# Editing a nanobody against Flavobacterium Immunity protein 50

The surface this nanobody covered on Immunity protein 50, from Flavobacterium, was made mostly of short helical stretches and neighbouring loops, with some strand at the edge. It mixed aromatic side chains with polar and acidic ones. The effect of every edit was inferred from predicted structures, so both the structures and the outcomes here were computed, not measured.

Target sequence (possibly one domain of the protein): MTFNNLKVEKIELFDSNEGEITFTNQNGKQIEAFFWGEKFEIEKRYLVEFSSLDYPLDWSVIFSENKQNLKSLIPENRLCSYLAYGQIKSINPTIVDFGDIVMEINLPTNDEKVIGEYIYWKIDRLDILNIKSCT

Starting nanobody: QVQLQESGGGLVQPGGSLRLSCAASGRTLSEYNASWFRQAPGKEREFVAVALNKGGITFYADSVQGRFTVSRDDAKNTVYLQMNSLKPEDTAVYYCAIEEALGGGEARIYWGQGTQVTVSA

Here is the predicted structure of the unmutated complex.
């Protein structure tokens, strides 16, 4: 499980159960994610675990596009969609530090040599998987 | 122009081993990720393994993990696939490929001619 300590900045409902939530991380960066059924209070901090819809990528894209060794999420025009630049932190499961968030991705491997490699990932929609109140 | 030529295929009994080779020409292999795919009759071509062009890093399909080993010898411009504990379901034409990132999240794939692997009693 990979939790991010984030403050709720804004909530936009699409209907009664789902919408877009905006968090602010400890560095002041805003992160927008899709939620369904979770309850949040504005200005309150949560431990948030994310997941994403997979976007199919070729190996050369994943391992060759992050030439500047970036750690960031670059928003796109679609709901909670990102060009994601990060560094692999661990495997089994594969966990990536995207700078703005840390998240598990579906890139399974037993090769420990990937740890520390900088990658590109495409997040089609950033979702909330689990939450905890920081109380 | 890139040319990829596979060799080392053949007929083998279940539980046996084969080593495939893929010799590249027209391009310097060390600049590319090198991969193996396979295609069984009536099925789509599927990923088998990739050897990244740095760090000695490899990835494998779940169906071959622990049984197959991909490696590269950039000095010989050649990529290898060591196949152990072969099963009838490994029967396919095996293709070598290299991938060129084009930027913007796109890639171009160059394919070899293929080599037949048949696993049967």
């Amino acid at each position: 499980m990979t939790f991010n300590n984030l403050k709720v900045e804004k909530i936009e409902l699409f209907d009664s159960n789902e919408g877009e939530i905006t968090f602010t991380n400890q560095n002041g960066k805003q992160i927008e994610a899709f939620f369904w059924g979770e309850k949040f209070e504005i200005e309150k901090r949560y431990l948030v675990e994310f997941s994403s819809l997979d976007y199919p990528l070729d190996w050369s894209v994943i391992f060759s596009e992050n030439k500047q060794n970036l750690k960031s999420l670059i928003p796109e025009n679609r709901l909670c969609s990102y060009l994601a630049y990060g560094q692999i932190k661990s495997i089994n499961p594969t966990i990536v530090d995207f700078g703005d968030i840390v998240m598990e991705i579906n890139l399974p491997t037993n090769d420990e040599k990937v740890i520390g490699e900088y990658i590109y990932w495409k997040i089609d929609r950033l979702d909330i998987l689990n939450i905890k109140s920081c109380t | 122009q890139v040319q990829l030529q596979e060799s080392g295929g053949g007929l083998v009994q279940p539980g046996g081993s084969l080593r495939l080779s893929c010799a590249a020409s027209g391009r310097t292999l060390s600049e590319y990720n090198a991969s193996w795919f396979r295609q069984a009759p009536g099925k789509e071509r599927e990923f088998v393994a990739v050897a990244l062009n740095k760090g000695g890093i490899t990835f494998y399909a779940d169906s071959v993990q622990g049984r197959f080993t991909v490696s590269r010898d950039d000095a010989k411009n050649t990529v290898y696939l060591q196949m152990n504990s072969l099963k009838p379901e490994d029967t396919a034409v095996y293709y070598c490929a290299i991938e060129e990132a084009l930027g913007g999240g796109e890639a171009r794939i160059y394919w070899g001619q293929g080599t037949q692997v048949t696993v049967s009693a």

Numbering runs sequentially along each chain and follows no antibody scheme. In the starting model, the binder's framework Phe47 and CDR2 residues Val50, Leu52 and Phe59 lay against a patch around target Trp59 and Phe63. Binder Lys54 formed a salt bridge with target Glu117, while CDR3 reached target Ser60 and Glu65. Each mutant was built on the current lead, meaning the best design up to that point, and compared with it.

## 1. p.Glu99Gln

The p.Glu99Gln mutant's predicted binding to the target underperformed that of the starting design. Binder Glu99, in CDR3, had rested against target Ser60 and hydrogen-bonded to its backbone. Glutamine is nearly the same shape but neutral, and with it the model could not place the binder reliably. My inference is that the carboxylate mattered, since it accepts hydrogen bonds more strongly than an amide. The starting design stayed in front.

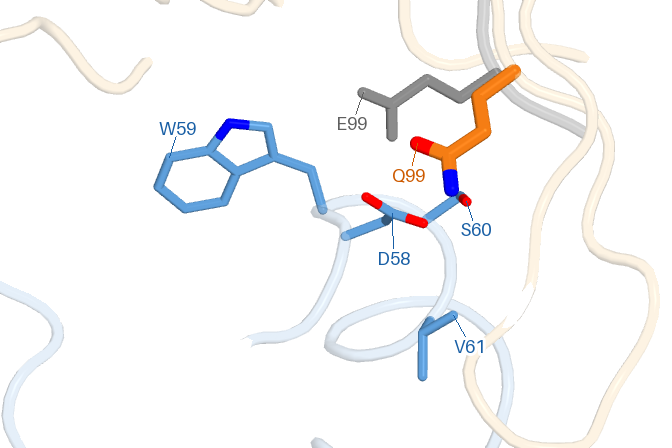
Binder p.Glu99Gln, overlaid on the earlier pose near target Asp58, Trp59, Ser60 and Val61, with the old side chain gray, the new one orange and target residues blue. Dashes in these pictures mark polar contacts in a single prediction; only those that persist from model to model count as bonds in the text.

## 2. p.Ile109His

Put simply, p.Ile109His made this binder stick to the target far more tightly in the prediction. Isoleucine at this CDR3 position had no consistent contact with the target, whereas histidine packed against target Asp58. A polar ring that can carry some positive charge is plausibly a better neighbour for a carboxylate than a hydrocarbon is, although the model showed only packing. This mutant became the current lead, and His109 was carried forward.

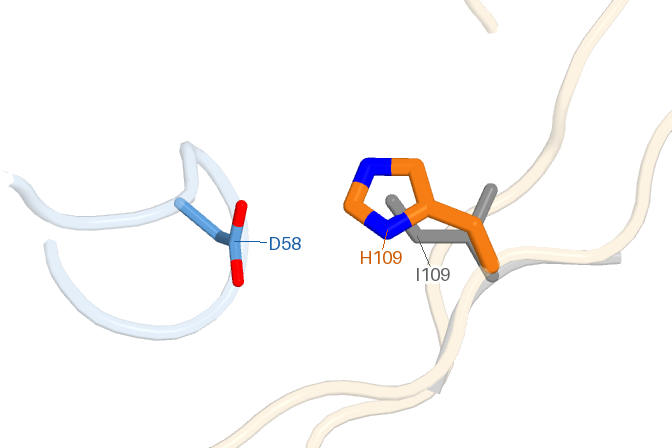
Binder p.Ile109His beside target Asp58.

## 3. p.Val50Pro

The way I see it, p.Val50Pro was a large loss for predicted binding. Binder Val50, at the start of CDR2, had packed against target Trp59, and the proline mutant had no trustworthy pose. Proline is also nonpolar, but it restricts the backbone and lacks an amide hydrogen, so it may have distorted the strand that presented this surface to the tryptophan. Val50 stayed.

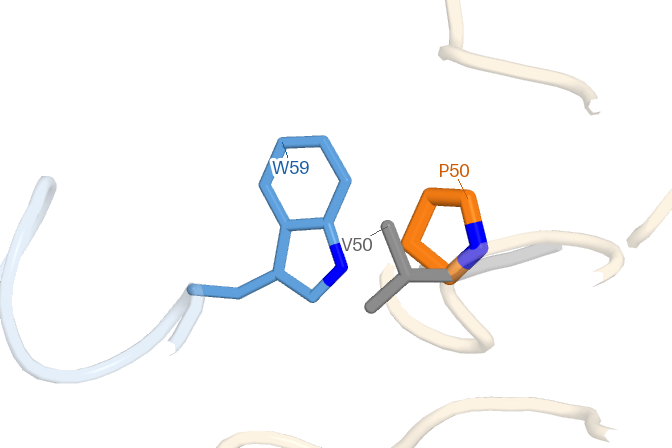
Binder p.Val50Pro, overlaid on the earlier pose next to target Trp59.

## 4. p.Leu52Gly

The binder bearing p.Leu52Gly was predicted to engage the target much less tightly than the current lead did. Leu52 in CDR2 had lain against the ring of target Phe63, and with glycine there the binder's placement became uncertain. Removing the side chain probably left that ring partly uncovered, and it may also have loosened the loop. The edit was dropped.

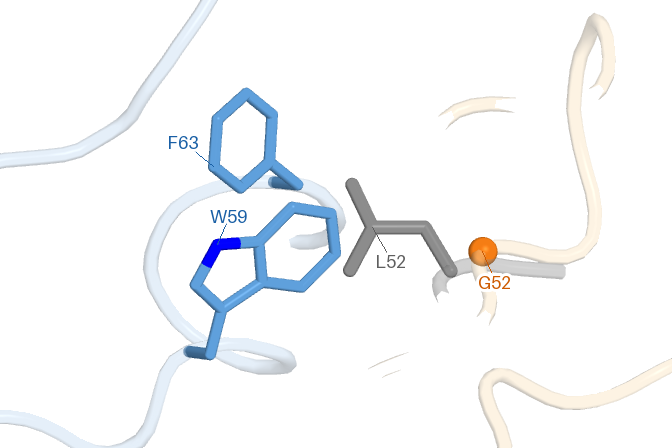
Binder p.Leu52Gly with target Trp59 and Phe63.

## 5. p.Gly55Asp/p.Thr58Gly

What p.Gly55Asp/p.Thr58Gly did, basically, was reduce predicted binding sharply. In the current lead's CDR2, Gly55 only grazed target Lys113, and Thr58 made a backbone hydrogen bond to target Asp111. The double mutant gave no dependable pose. Aspartate might have strained a turn that suited glycine, or the new glycine might have made the segment facing Asp111 too flexible. The two effects could not be separated, and neither edit was kept.

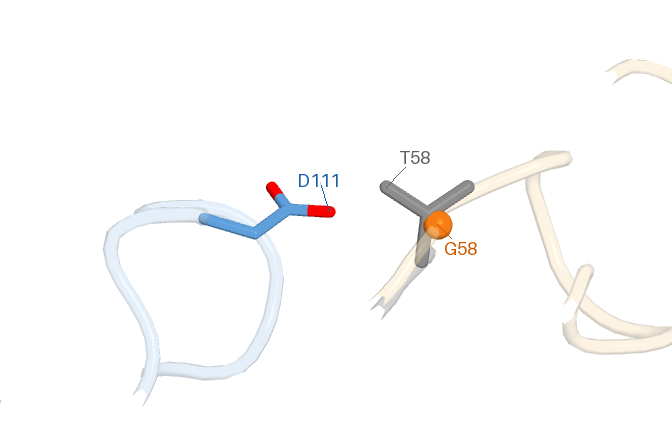
The binder's p.Thr58Gly edit, overlaid on the earlier pose by target Asp111.

## 6. p.Ala107Lys

The p.Ala107Lys mutant's modelled binding fell far short of the current lead's. Binder Ala107, in CDR3, had packed against target Asp58. Lysine next to an aspartate looks attractive on paper, but the model found no convincing arrangement for this complex. I suspect the space suited a methyl group and could not take a long chain, whatever its charge. Ala107 was retained.

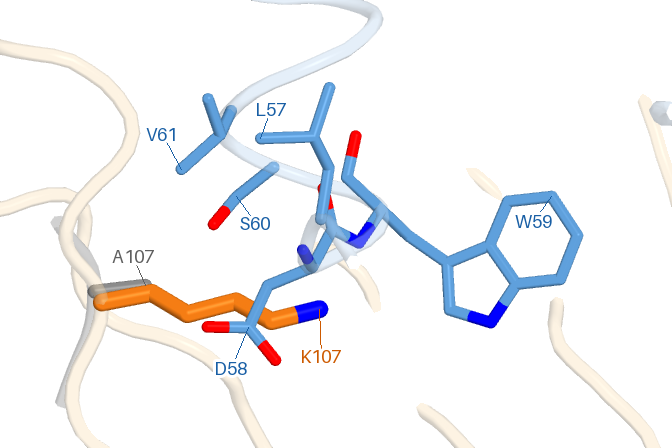
Binder p.Ala107Lys, overlaid on the earlier pose alongside target residues Leu57 through Val61.

## 7. p.Ala107Ile

Put simply, p.Ala107Ile was expected to make the binder stick far less tightly. Isoleucine packed against target Val61 in place of alanine's contact with target Asp58. Elsewhere, binder Val50 lost its packing on target Trp59, and binder Phe59 lost target Leu107. The extra bulk seems to have nudged the binder off its hydrophobic seat. Together with the lysine result, this pointed to a size limit at the position, and the lead was unchanged.

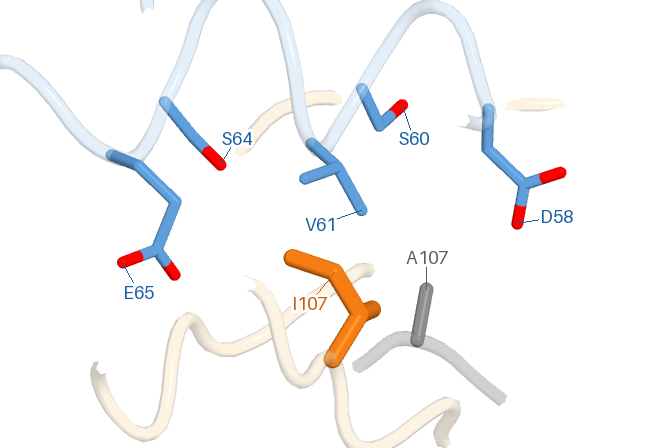
Binder p.Ala107Ile with target Asp58, Ser60, Val61, Ser64 and Glu65.

## 8. p.Val50Asn

As I read it, p.Val50Asn was a heavy loss for computed binding. Valine had offered a nonpolar surface to target Trp59, and the asparagine mutant could not be positioned with confidence. An amide is costly to bury without hydrogen-bond partners. Since proline had also fared badly, the position probably needed both a nonpolar side chain and a normal strand backbone, which valine supplies. It stayed in place.

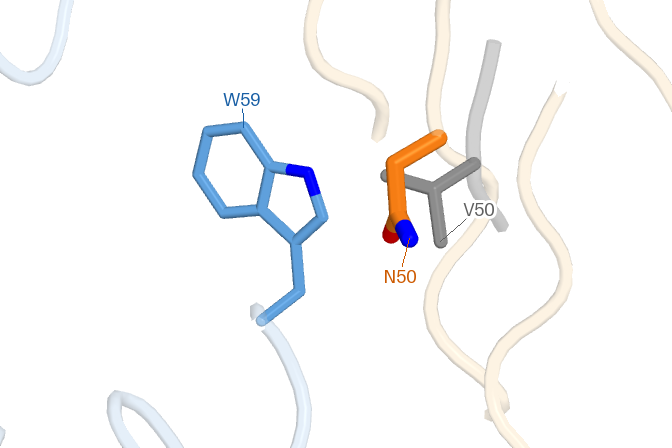
Binder p.Val50Asn facing target Trp59.

## 9. p.Ala101Val

The binder bearing p.Ala101Val engaged the target less tightly than the current lead, according to the prediction. Ala101 in CDR3 had packed against target Ser60. Valine kept that contact and reached target Ser64, while binder Asn33 gained packing on Ser60 and a hydrogen bond to Ser64.

However, binder Phe59 lost target Leu107, and binder Glu99 lost a hydrogen bond to the backbone of target Trp59 as it moved away from target Asp58. The branched side chain may have shifted the fit, trading useful contacts for lesser ones. The edit was not kept.

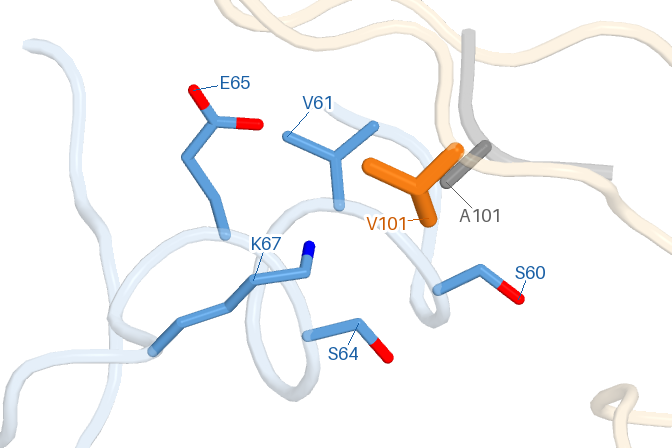
Binder p.Ala101Val near target Ser60, Val61, Ser64 and Glu65.

## 10. p.Asn33Pro

What p.Asn33Pro did, basically, was boost predicted binding. Asn33, in CDR1, had only brushed target Trp59 and Ser60, whereas proline packed against Ser60. Its compact ring probably filled the space more snugly, and it may have stiffened the end of the loop. The current lead now carried Pro33 as well as His109.

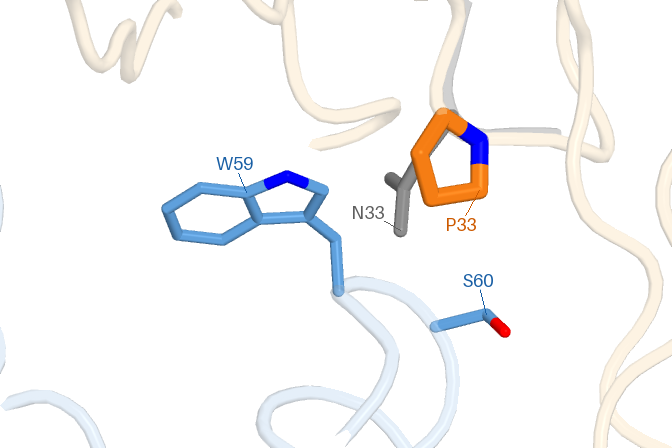
Binder p.Asn33Pro next to target Trp59 and Ser60.

## 11. p.Ala101Ser/p.Ala107Ser

The p.Ala101Ser/p.Ala107Ser mutant's predicted binding roughly paralleled the current lead's. Both serines kept the packing that the alanines had made. Binder Ser101 added hydrogen bonds to target Ser64 and Glu65, binder Ser107 added one to target Asp58, and the binder's Gly103 backbone bonded to Glu65.

That these brought no clear gain may be because hydrogen bonds near the surface largely replace bonds to water. The result fitted the idea that both positions accepted small residues. The alanines were kept.

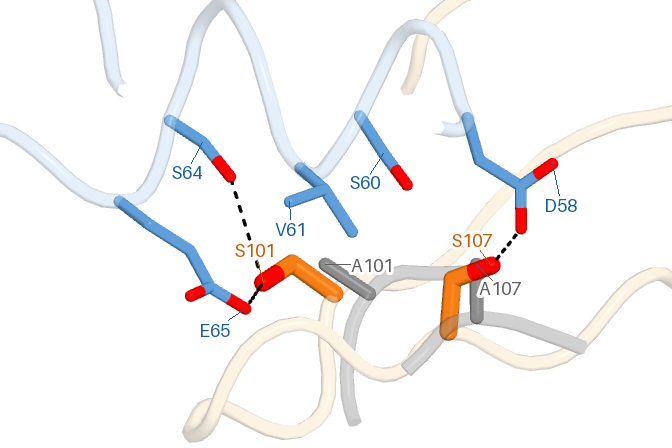
Binder p.Ala101Ser/p.Ala107Ser with target Asp58, Ser60, Ser64 and Glu65.

## 12. p.Thr58Pro/p.Gly105Pro

Put simply, p.Thr58Pro/p.Gly105Pro left the modelled binder sticking much less tightly. The backbones of binder Thr58 in CDR2 and Gly105 in CDR3 had hydrogen-bonded to target Asp111 and Glu65, respectively. The mutant sat in a different pose, with Pro58 making no stable contact and Pro105 just skimming target Leu57 and Val61.

Proline has no backbone NH to donate to a carboxylate, so either edit, or both, could have been responsible. Neither was carried forward.

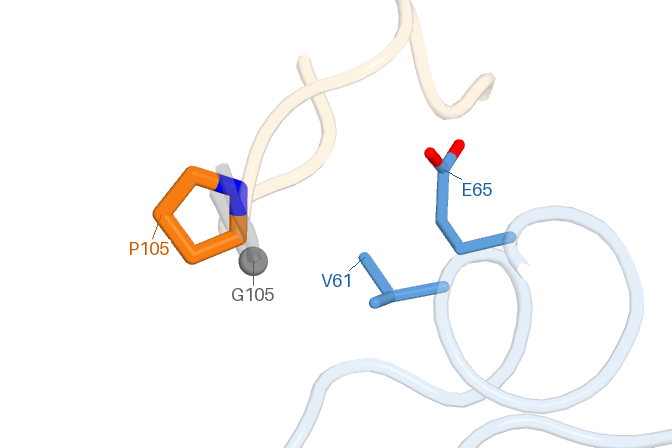
The binder's p.Gly105Pro edit near target Val61 and Glu65.

## 13. p.Thr58Val/p.Gly104Leu

The way I see it, p.Thr58Val/p.Gly104Leu was more or less a non-event for predicted binding. Binder Val58 preserved the backbone hydrogen bond to target Asp111, and Leu104 in CDR3 preserved glycine's backbone bond to target Glu65. These positions seemed to work mainly through the main chain, so threonine's hydroxyl looked dispensable and leucine's bulk tolerable. The lead did not change.

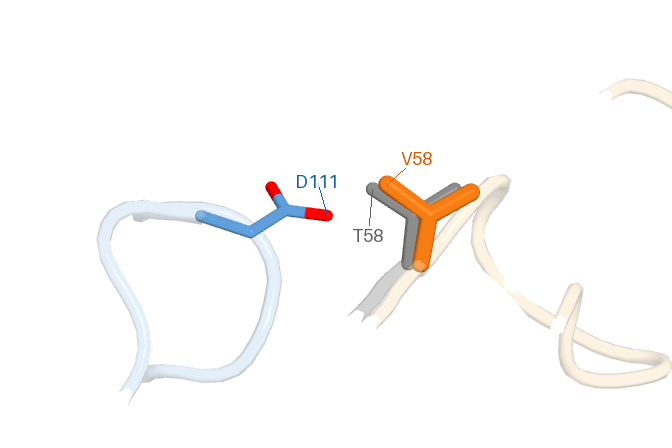
The binder's p.Thr58Val edit beside target Asp111.

## 14. p.Glu99Gln

The binder bearing p.Glu99Gln, this time alongside Pro33 and His109, was predicted to engage the target far less tightly than the current lead. Binder Glu99 had packed on target Trp59 and hydrogen-bonded to the backbones of Trp59 and Ser60, as well as to the Ser60 side chain. Glutamine kept the packing and backbone bonds but lost the side-chain bond, while binder Gly103 gained a backbone bond to target Glu65.

Removing the negative charge near target Asp58 might have been expected to help. However, Trp59 and Ser60 begin a helix, where exposed backbone NH groups favor an anion, and I infer that this outweighed the repulsion. That would also explain the first mutant. Glu99 stayed.

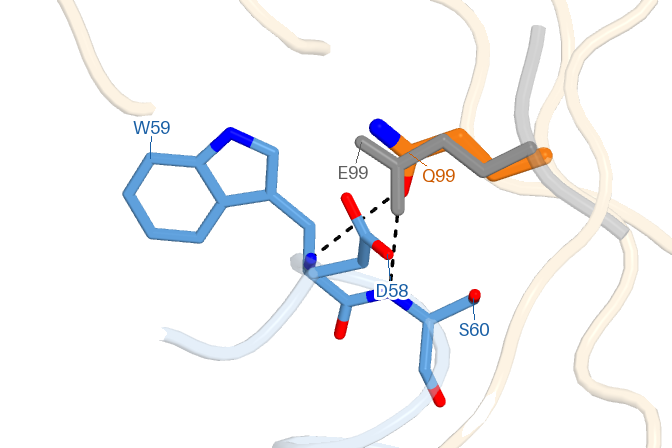
Binder p.Glu99Gln with target Asp58, Trp59 and Ser60.

## 15. p.Phe59Ile

What p.Phe59Ile did, basically, was lower the computed binding. Binder Phe59, in CDR2, had spanned target Trp59, Phe63, Leu107 and Thr109. Isoleucine still touched the aromatic pair but no longer reached Leu107 or Thr109. In CDR3, a backbone bond to target Glu65 also shifted from binder Gly104 to Gly103. Being hydrophobic was apparently not enough, and the ring's breadth seemed to matter. Phe59 was retained.

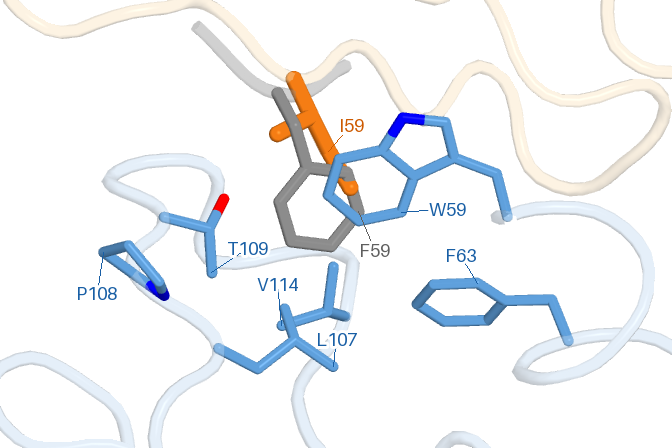
Binder p.Phe59Ile among target Trp59, Phe63, Leu107, Thr109 and Val114.

## 16. p.Gly104Asp/p.Gly105Tyr

The p.Gly104Asp/p.Gly105Tyr mutant's predicted binding outperformed the current lead's. Both CDR3 glycines had made backbone hydrogen bonds to target Glu65. Binder Asp104 gave up that bond and made only marginal contact with Glu65. Binder Tyr105 kept its backbone bond, packed against target Glu65 and Tyr120, and hydrogen-bonded to target Tyr85.

The contacts suggested that tyrosine helped by extending the interface, but neither edit was tested alone, so the gain belonged to the pair. Both were carried forward.

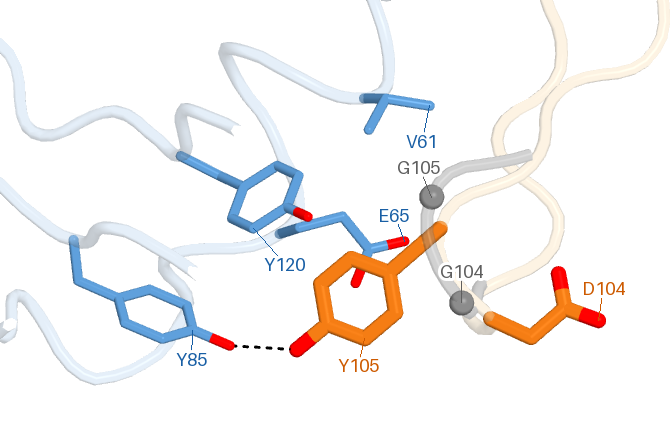
Binder p.Gly104Asp/p.Gly105Tyr with target Val61, Glu65, Tyr85 and Tyr120.

## The best design

That last mutant was the best overall, carrying p.Asn33Pro/p.Gly104Asp/p.Gly105Tyr/p.Ile109His. Its predicted binding was far better than the starting design's, and its interface was modelled with confidence.

Final nanobody: QVQLQESGGGLVQPGGSLRLSCAASGRTLSEYPASWFRQAPGKEREFVAVALNKGGITFYADSVQGRFTVSRDDAKNTVYLQMNSLKPEDTAVYYCAIEEALGDYEARHYWGQGTQVTVSA

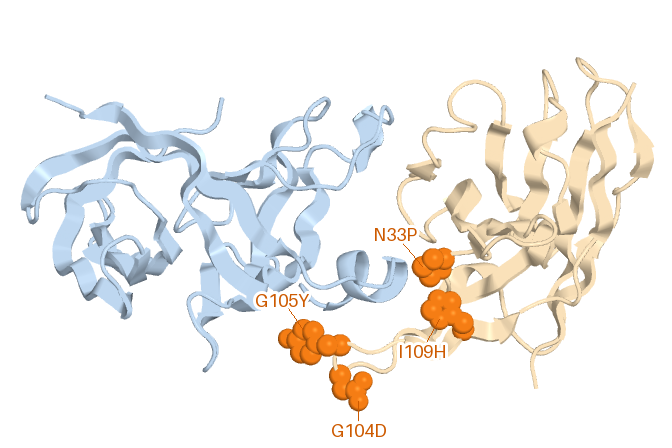
The whole final complex, with the target pale blue, the binder pale orange and the side chains that differ from the start as orange spheres.

## What this target wants from a binder

The predictions favored nonpolar cover over target Trp59 and Phe63, supplied by binder Phe47, Val50, Leu52 and a broad ring at Phe59. Next to it, binder Ile57 packed on target Lys113, Val114 and Glu117, and binder Lys54 paired with Glu117. Positions 47, 54 and 57 were never edited, so their importance was untested.

Around target Asp58 to Ser60, the models preferred a carboxylate at binder position 99, histidine at 109, proline at 33 and small residues at 101 and 107. They also favored backbone hydrogen bonds from binder positions 58 and 105 to target Asp111 and Glu65. Tyr105, introduced with Asp104, extended the contact to target Tyr85 and Tyr120.

The predictions argued against neutralizing binder Glu99, shrinking Leu52 or Phe59, putting proline or asparagine at 50, adding bulk at 101 or 107, and placing prolines at 58 and 105 together. They did not reward extra contacts as such, and favored additions that left the fit around target Trp59 intact.